Reshaping an antibody Fv against a bacterial dehydrogenase domain

The target, from a bacterial UDP-glucose/GDP-mannose dehydrogenase N-terminal domain-containing protein: MSITVAGTGYVGLVTGVCLAELGHQVTCIDIQEEKIETLQAGHSPIYEPGLEPLLQNNLSSGRLDFTTDSQSAHK

The starting antibody: VH: QVQLVQSGAEVKKPGASVKVSCKASGFTSNVYVIHWVRQAPGQRLEWMGWILFNEGYTIYDAKFQGRVTITRDTSASTAYMELSSLRSEDTAVYYCARNNYRTRGFDVWGQGTLVTVSS VL: DIVMTQSPDSLAVSLGERATINCKSSQSLLNIARGKNLLAWYQQKPGQPPKLLIYWASSRESGVPDRFSGSGSGTDFTLTISSLQAEDVAVYYCKQGNLYVTFGGGTKVEIK

The predicted pose of the binder on its target:
């Protein structure tokens, strides 16, 4: 299932990672290029135990991605 | 104009270290990823690692883990790659390149830095 | 580790003819979330850094002539130069990478 998450604040990021961990295809969108670049690098801008390894695993599998472009988000 | 300008050629002896600089200019943000890639004479491109410039977060290829250190100086808009315990097979041109987060391509490359390791 | 294999190692093509370069990955390069393959092509001329040609397997970078095109999906990818020009003599590399990056071994294109 393909899911789009709007925003990469705490709630958006945790939700996106958790949905990807459940097996969904997740694209997280944020207008802030700096956040997107940080997240694409597999580095979490927030501290949450266990989050960063899950972020990296789901990025590597291709289930999770981050972009500023709402039109390029997977449908 | 977006540019990456690298430090000049270096000649080193086996066992020494080299530190190559890569100065960014024309970038609108300090949040970007710089990759380091080397190419021995007549050989393929070989990825070494990258740095998330603003945070200093790095990932290295396993082959270089323990010998390579990628750092940056945010006030100078400059990334560095240091390779230790040099051997003759480390003779190569070393490139820095910017990853574009939209295309995931390396769209800006430094001019390359020749490092020659000889006795 | 993802292995990237290019073929052929070298290719001689007459001016104006089609050049075809293949790249195979040991694992799928599909970014499932984006529905696109994370594969790029670079051109490198002697004494110069590589130049980005194609990204996301088939998208042409700005300023790259229309004669360059990328195709393929999953593990098999192709770079095509529809009508070879003299300035296209170079070595061409494919690249995969999200967190870890791997280049292909390169394909040297020459004028026959």
């Amino acid at each position: 299932m393909s899911i789009t998450v709007a925003g990469t604040g705490y709630v958006g990021l945790v939700t996106g990672v958790c949905l990807a961990e459940l097996g969904h295809q997740v694209t997280c969108i944020d207008i802030q290029e700096e956040k997107i670049e940080t997240l694409q690098a597999g580095h979490s801008p927030i501290y949450e135990p266990g989050l960063e390894p899950l972020l990296q695993n789901n990025l590597s599998s291709g289930r999770l991605d981050f972009t500023t472009d709402s039109q390029s988000a997977h449908k | 104009q977006v540019q990456l300008v690298q430090s000049g050629a270096e000649v080193k002896k086996p066992g020494a270290s080299v530190k190559v600089s890569c100065k960014a200019s024309g970038f609108t943000s300090n949040v970007y990823v710089i990759h380091w890639v080397r190419q021995a004479p007549g050989q393929r491109l070989e990825w070494m690692g990258w740095i998330l410039f603003n945070e200093g977060y790095t990932i290295y290829d396993a082959k270089f883990q323990g010998r390579v250190t990628i750092t940056r100086d945010t006030s100078a808009s400059t990334a560095y790659m240091e390779l230790s315990s040099l051997r003759s097979e480390d003779t190569a041109v070393y490139y820095c390149a910017r990853n574009n987060y939209r295309t995931r391509g390396f769209d800006v490359w430094g001019q390359g830095t020749l490092v020659t390791v000889s006795s | 580790d993802i292995v990237m294999t290019q073929s052929p190692d070298s290719l001689a093509v007459s001016l104006g003819e089609r050049a075809t370069i293949n790249c195979k990955s040991s694992q799928s390069l599909l970014n499932i979330a984006r529905g696109k393959n994370l594969l790029a092509w670079y051109q490198q001329k002697p004494g110069q850094p590589p130049k980005l040609l194609i990204y996301w397997a088939s998208s042409r970078e700005s300023g790259v002539p229309d004669r360059f095109s990328g195709s393929g999906s999953g593990t098999d990818f192709t770079l095509t130069i529809s009508s070879l020009q003299a300035e296209d003599v170079a070595v061409y590399y494919c690249k995969q990478g999200n967190l870890y990056v791997t280049f292909g071994g390169g394909t040297k294109v020459e004028i026959k």

The site spans the target's helix from Glu33 to Ala41, the following loop with His43, a helix carrying Gln56, and strands bearing Thr27 and Asp65. Antibody residues are prefixed H: or L: for the heavy or light chain, and target residues have no prefix. Numbering is sequential along each chain. All structures and binding effects here are computed, so read them as predictions rather than measurements.

Q: In CDR-L1, L:Ala33 rests on Leu64, and its backbone hydrogen-bonds to Thr27 and Gly62. What does L:A33Y do?

A: Predicted affinity decreases sharply, and no reliable complex emerges. A backbone held this close to the target probably leaves no room for a ring.

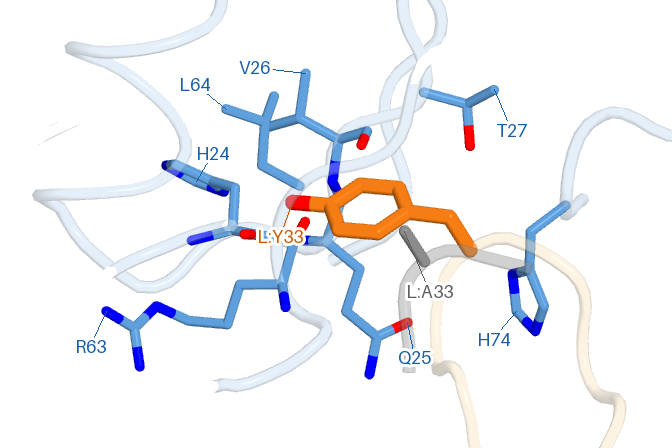
L:A33Y overlaid on the earlier pose near Thr27 and Leu64, with the old side chain gray, the new one orange and target residues blue. Dashes in these pictures mark polar contacts in a single prediction; the text counts only contacts that most of the models share.

Q: H:Val31 in CDR-H1 lies against Glu34, and L:Ala33 against Leu64. How does H:V31E with L:A33N fare?

A: The pair is predicted to be very harmful, leaving the binding mode uncertain. Glutamate may repel Glu34, and asparagine may crowd the alanine's niche, but the effects cannot be separated.

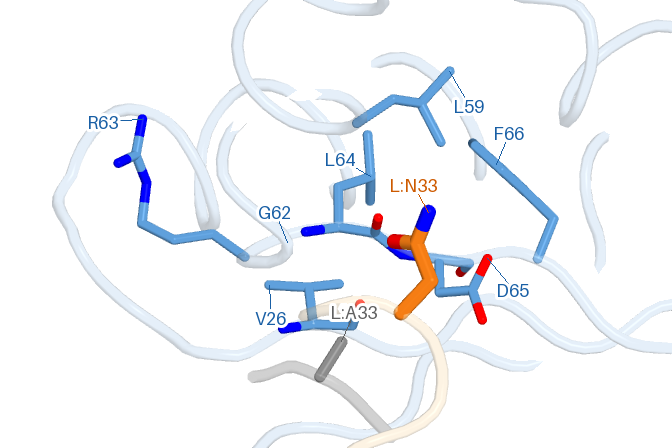
L:A33N overlaid on the earlier pose near Gly62, Leu64 and Asp65.

Q: H:Tyr57 touches His43 and hydrogen-bonds to Gln56, L:Arg34 forms a salt bridge with Asp65, and L:Leu99 contacts Ala41 and Gln56. What follows from H:Y57R, L:R34K and L:L99I?

A: Predicted affinity decreases steeply, with no dependable docking. Lysine keeps arginine's charge and isoleucine keeps leucine's hydrophobicity, but both differ in shape. Any of the three changes could be responsible.

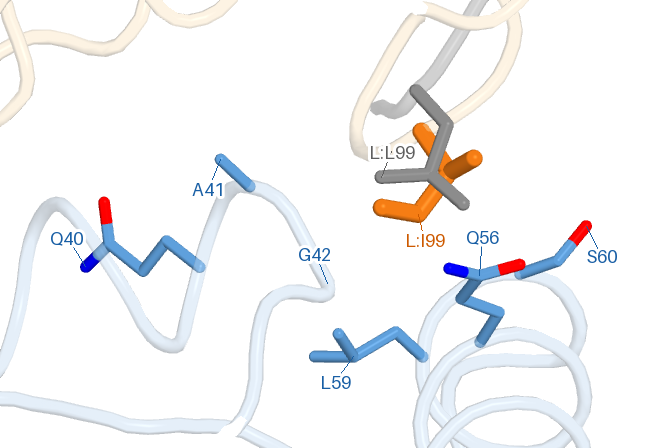
L:L99I near Ala41, Gln56 and Leu59.

Q: What about H:Y57R alone, replacing the CDR-H2 tyrosine that meets His43 and Gln56?

A: Predicted affinity increases greatly, making this the running best. The arginine lies against His43, hydrogen-bonds to it and reaches Glu52 for a salt bridge, which plausibly explains the gain. The previous loss therefore probably involved the light-chain changes.

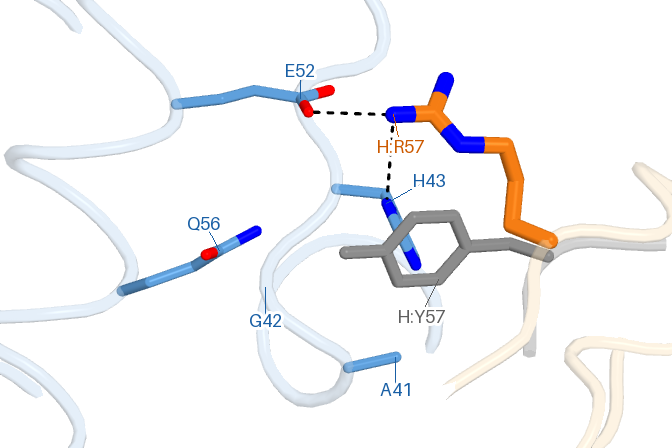
H:Y57R near His43, Glu52 and Gln56.

Q: H:Tyr32 grazes Glu37, H:Val33 grazes Glu37 and Ala41, and L:Arg34 bonds to Asp65 and Ser72. How do H:Y32S, H:V33I and L:R34L compare?

A: This candidate is predicted to be very harmful. H:Ile33 gains packing on Ala41, and H:Ser32 stays peripheral. L:Leu34 still touches Asp65 but cannot make arginine's polar bonds, a likely cost. Hydrogen bonds from H:Ser29 to Glu34 and H:Arg104 to Gln40 also disappear.

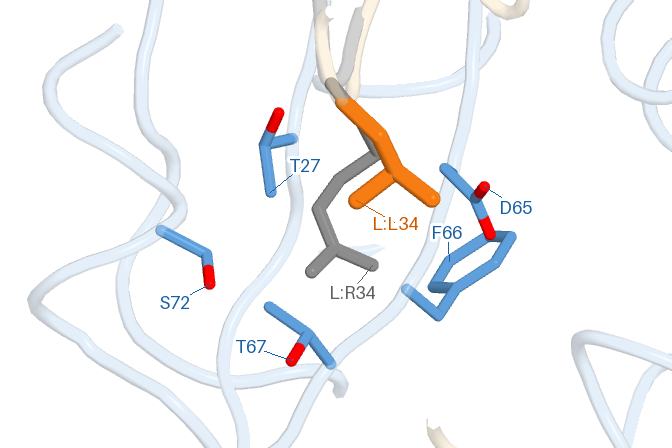
L:R34L near Asp65 and Ser72.

Q: H:Ser29 hydrogen-bonds to Glu34, H:Val33 skims Glu37 and Ala41, and H:Arg57 engages His43 and Glu52. What do H:S29R, H:V33R and H:R57H bring?

A: Together they are predicted to be helpful, and all three enter the running best. H:Arg29 forms salt bridges with Glu33 and Glu37, H:Arg33 settles on Ala41, and H:His57 keeps only the packing on His43. Positive charge beside the acidic helix may outweigh the lost Glu52 bridge, though no change is tested alone.

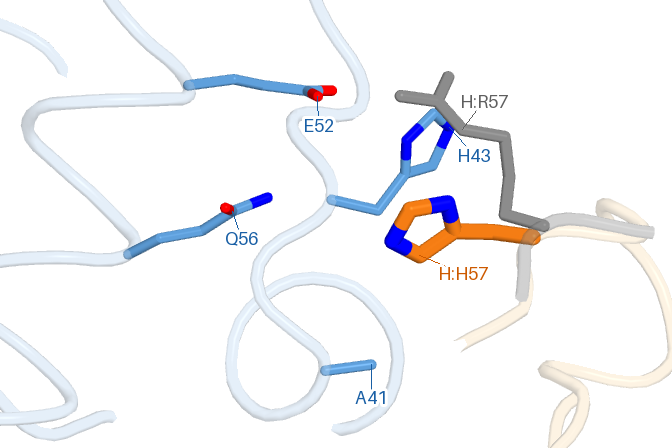
H:R57H near His43 and Glu52.

Q: H:Asn30 only brushes Glu34. Does H:N30S matter?

A: It is predicted to be harmless but no improvement, so the running best stands. Serine gains a hydrogen bond to Glu34, which may be worth little where water competes for the same groups.

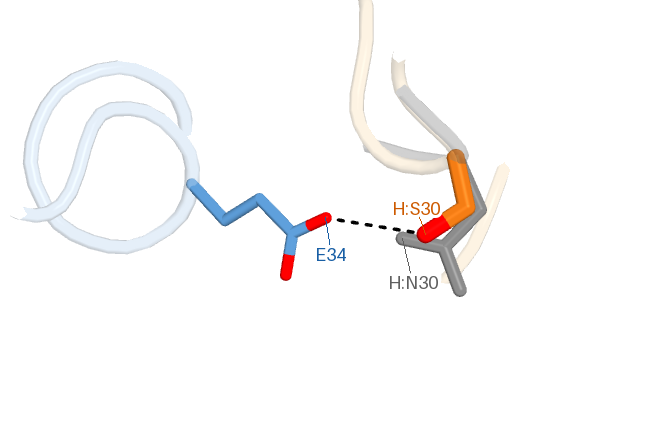
H:N30S beside Glu34.

Q: H:Arg29 pairs with Glu33 and Glu37, H:Trp50 covers Ala41, and L:Trp56 lightly touches Asp65. What happens with H:R29A, H:W50S and L:W56R?

A: Predicted affinity decreases drastically, and the antibody has no convincing placement. Removing both the salt bridges and the large ring over Ala41 could explain this, although the new arginine may also contribute.

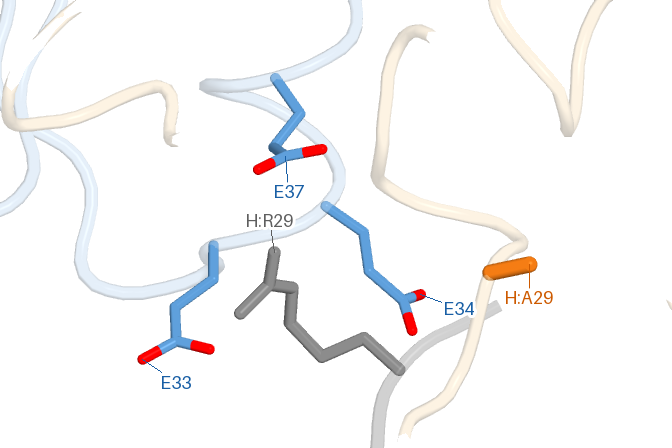
H:R29A overlaid on the earlier pose near Glu33, Glu34 and Glu37.

Q: H:Asn30 sits at the edge of Glu34, and the backbone of H:Tyr32 hydrogen-bonds to Glu37. What is the effect of H:N30T with H:Y32R?

A: Predicted affinity is essentially unchanged, and neither change is kept. H:Arg32 forms a salt bridge with Glu37 and hydrogen-bonds to Thr38 and the Glu34 backbone. H:Thr30 makes no lasting contact, and H:Val31 leaves Glu34. With H:Arg29 already serving Glu37, another positive charge may be redundant.

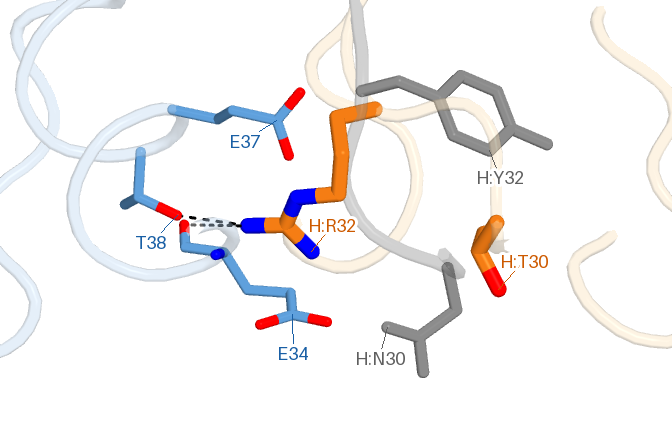
H:Y32R and H:N30T near Glu34, Glu37 and Thr38.

Q: In CDR-H3, H:Arg104 lies along Gln40, hydrogen-bonds to it and pairs with Asp65. What does H:R104P do?

A: The change is predicted to be severely harmful. Proline makes no stable contact, and H:Tyr101 loses its backbone bond to Gln40. Beyond removing the charge, proline probably distorts the loop.

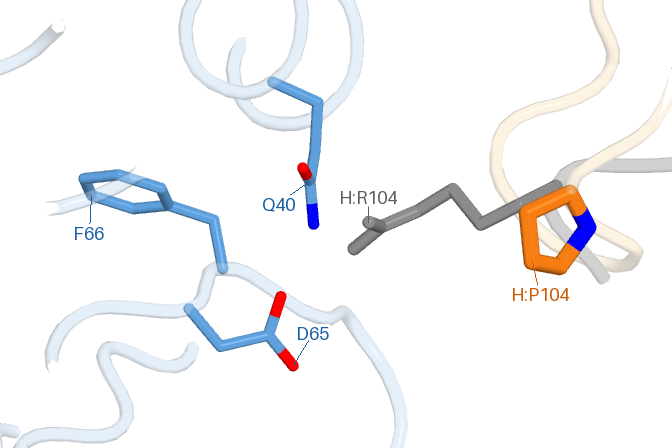
H:R104P near Gln40, Asp65 and Phe66.

Q: H:Arg29 bridges Glu33 and Glu37, H:Arg33 rests on Ala41, and L:Ile32 contacts Gln25 and Gly62. How do H:R29V, H:R33K and L:I32W fare?

A: Predicted affinity decreases heavily. H:Val29 loses touch with the target and H:Lys33 only skims it, while L:Trp32 preserves isoleucine's contacts. H:Leu52 also shifts off Ala41 and His43. The heavy-chain changes thus look the likelier cause.

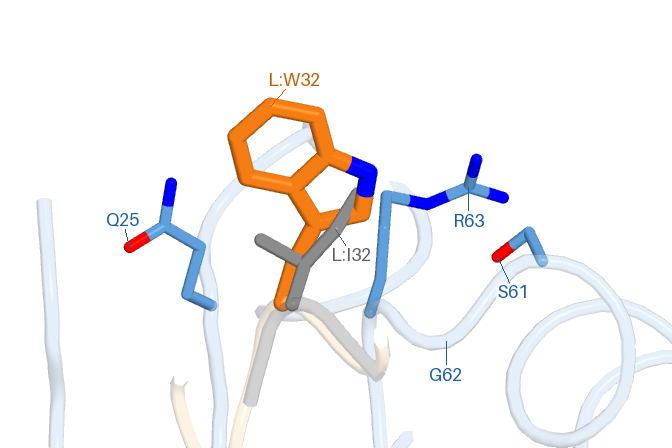
L:I32W near Gln25 and Gly62.

Q: In CDR-L3, L:Leu99 sits against Ala41 and Gln56. What comes of L:L99D?

A: This single change is predicted to be very harmful, and no trustworthy complex forms. Aspartate probably pays to shed water in a spot that offers it no positive partner.

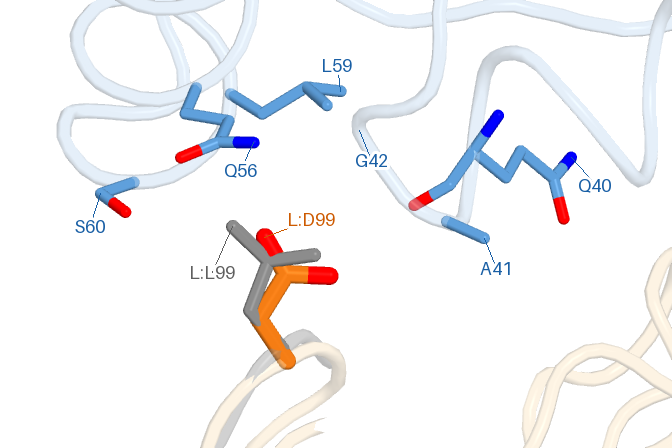
L:L99D overlaid on the earlier pose near Ala41, Gln56 and Leu59.

Q: L:Ile32 touches Gln25 and shares a backbone hydrogen bond with Gly62, while L:Asn37 has no regular target contact. What about L:I32G with L:N37R?

A: Predicted affinity increases, and both changes join the running best. The L:Gly32 backbone bonds to Gln25 as well as Gly62, L:Leu30 reaches Gln25, and L:Ala33 reaches Ser2. Elsewhere, H:Arg29 loses Glu33 and H:His57 loosens from His43. Glycine may let CDR-L1 settle closer. L:Arg37 makes no persistent contact, but an indirect effect remains possible.

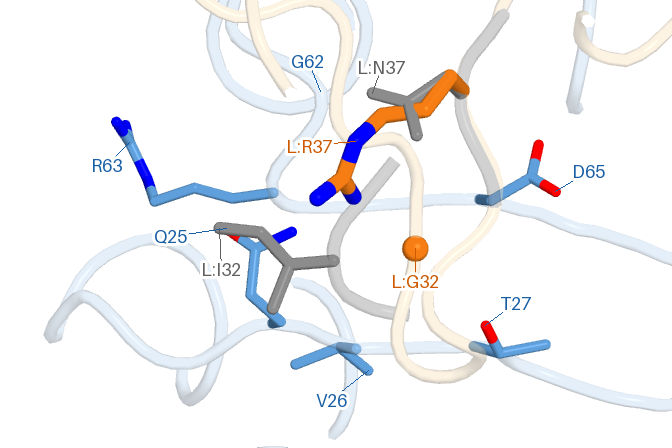
L:I32G and L:N37R near Gln25, Thr27 and Gly62, with the old binder overlaid on the new pose.

Q: H:His57 now only grazes Ala41, His43 and Gln56. H:Tyr101 lies on Glu33 and Glu37, hydrogen-bonding to Glu33 and, through its backbone, to Gln40. What do H:H57T and H:Y101H do?

A: They are predicted to be harmless, with no gain, and are set aside. H:Thr57 remains marginal. H:His101 keeps the packing and the Gln40 bond and adds contact with Thr68, suggesting that the ring matters more than tyrosine's lost bond to Glu33.

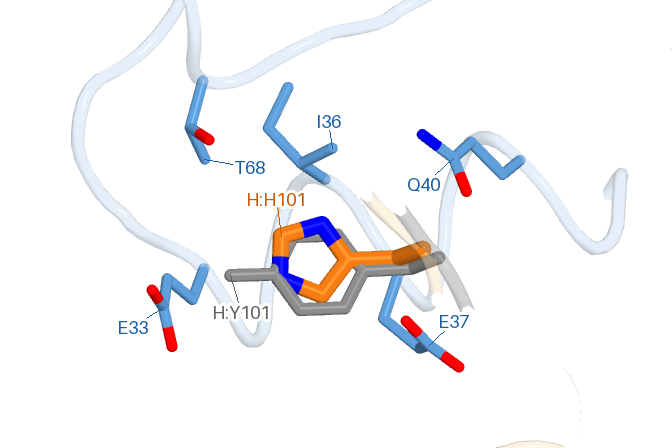
H:Y101H near Glu33, Glu37, Gln40 and Thr68.

Q: H:Tyr101 engages Glu33, Glu37 and Gln40, while H:Arg104 meets Gln40, Asp65 and the Phe66 backbone. How does H:Y101F with H:R104L compare?

A: Predicted affinity decreases sharply, with no well-defined binding mode. Since histidine is tolerated at H:101 and proline alone is damaging at H:104, losing the arginine is the stronger suspect, though phenylalanine is not cleared.

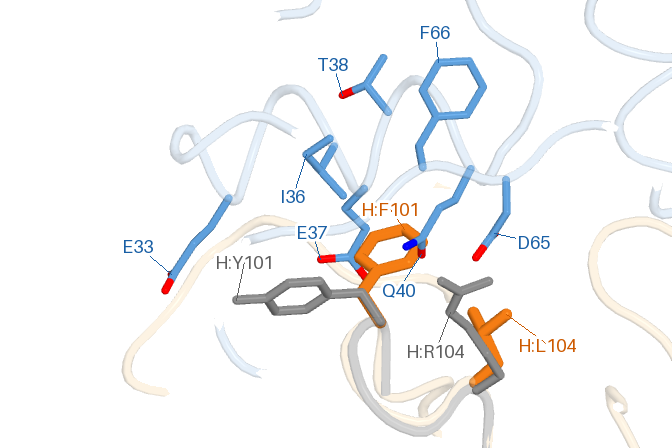
H:Y101F and H:R104L overlaid on the earlier pose near Glu33, Gln40 and Asp65.

Q: L:Lys36 in CDR-L1 has no consistent contact with the target. What does L:K36L do?

A: It is predicted to be harmful. Leucine reaches His74 and L:Arg34 gains Ser70, but L:Leu30 loses Gln25, L:Asn31 loses Asp65, and L:Arg34 loses Thr27. The new contact seems to draw the loop away from a better fit.

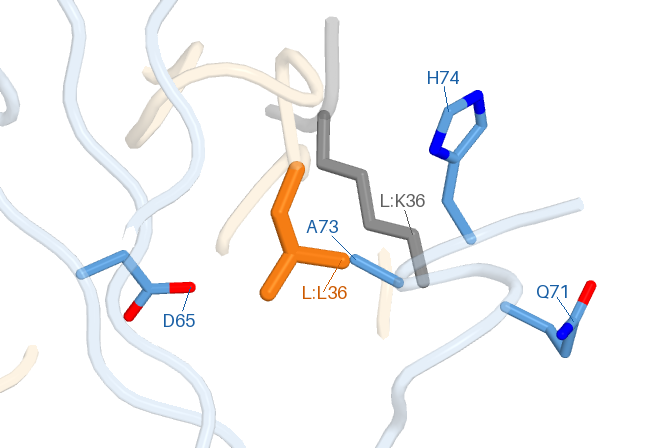
L:K36L near Asp65, Gln71 and His74.

The overall best carries H:S29R, H:V33R, H:Y57H, L:I32G and L:N37R, with a confidently modelled interface and much higher predicted affinity than the start: VH: QVQLVQSGAEVKKPGASVKVSCKASGFTRNVYRIHWVRQAPGQRLEWMGWILFNEGHTIYDAKFQGRVTITRDTSASTAYMELSSLRSEDTAVYYCARNNYRTRGFDVWGQGTLVTVSS VL: DIVMTQSPDSLAVSLGERATINCKSSQSLLNGARGKRLLAWYQQKPGQPPKLLIYWASSRESGVPDRFSGSGSGTDFTLTISSLQAEDVAVYYCKQGNLYVTFGGGTKVEIK

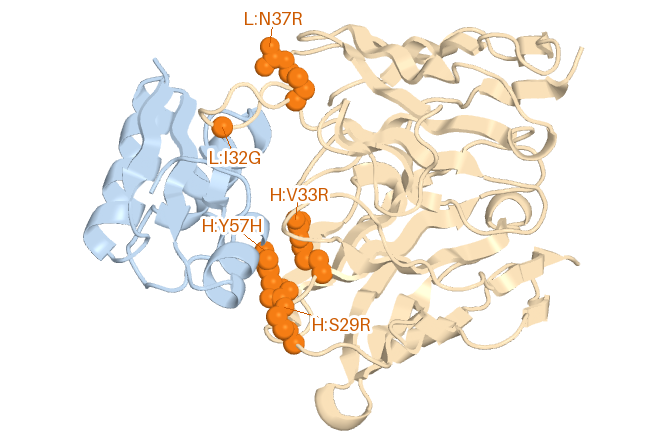
The final complex, with the target pale blue, the antibody pale orange and side chains that differ from the start as orange spheres.

The predictions favor positive side chains facing the target's acids: H:Arg29 at Glu37, H:Arg102 at Glu33, and above all H:Arg104 at Asp65 and Gln40. A polar ring, tyrosine or histidine, suits H:101. Around Ala41, they favor the packing supplied by H:Arg33, H:Trp50, H:Leu52 and especially L:Leu99. H:57 accepts several side chains, with arginine outperforming tyrosine.

In CDR-L1, they favor glycine at L:32, paired with L:Arg37, and alanine at L:33, whose backbones bond to Gln25, Gly62 and Thr27. L:Arg34, against Thr27 and Ser72, and L:Lys36 appear best retained.

The models argue against bulk at L:33, negative charge at L:99 and removing the interface arginines at H:29, H:104 or L:34, though some of that evidence comes from combined changes. Extra contacts at the rim, as at H:30, H:32 and L:36, bring no predicted gain.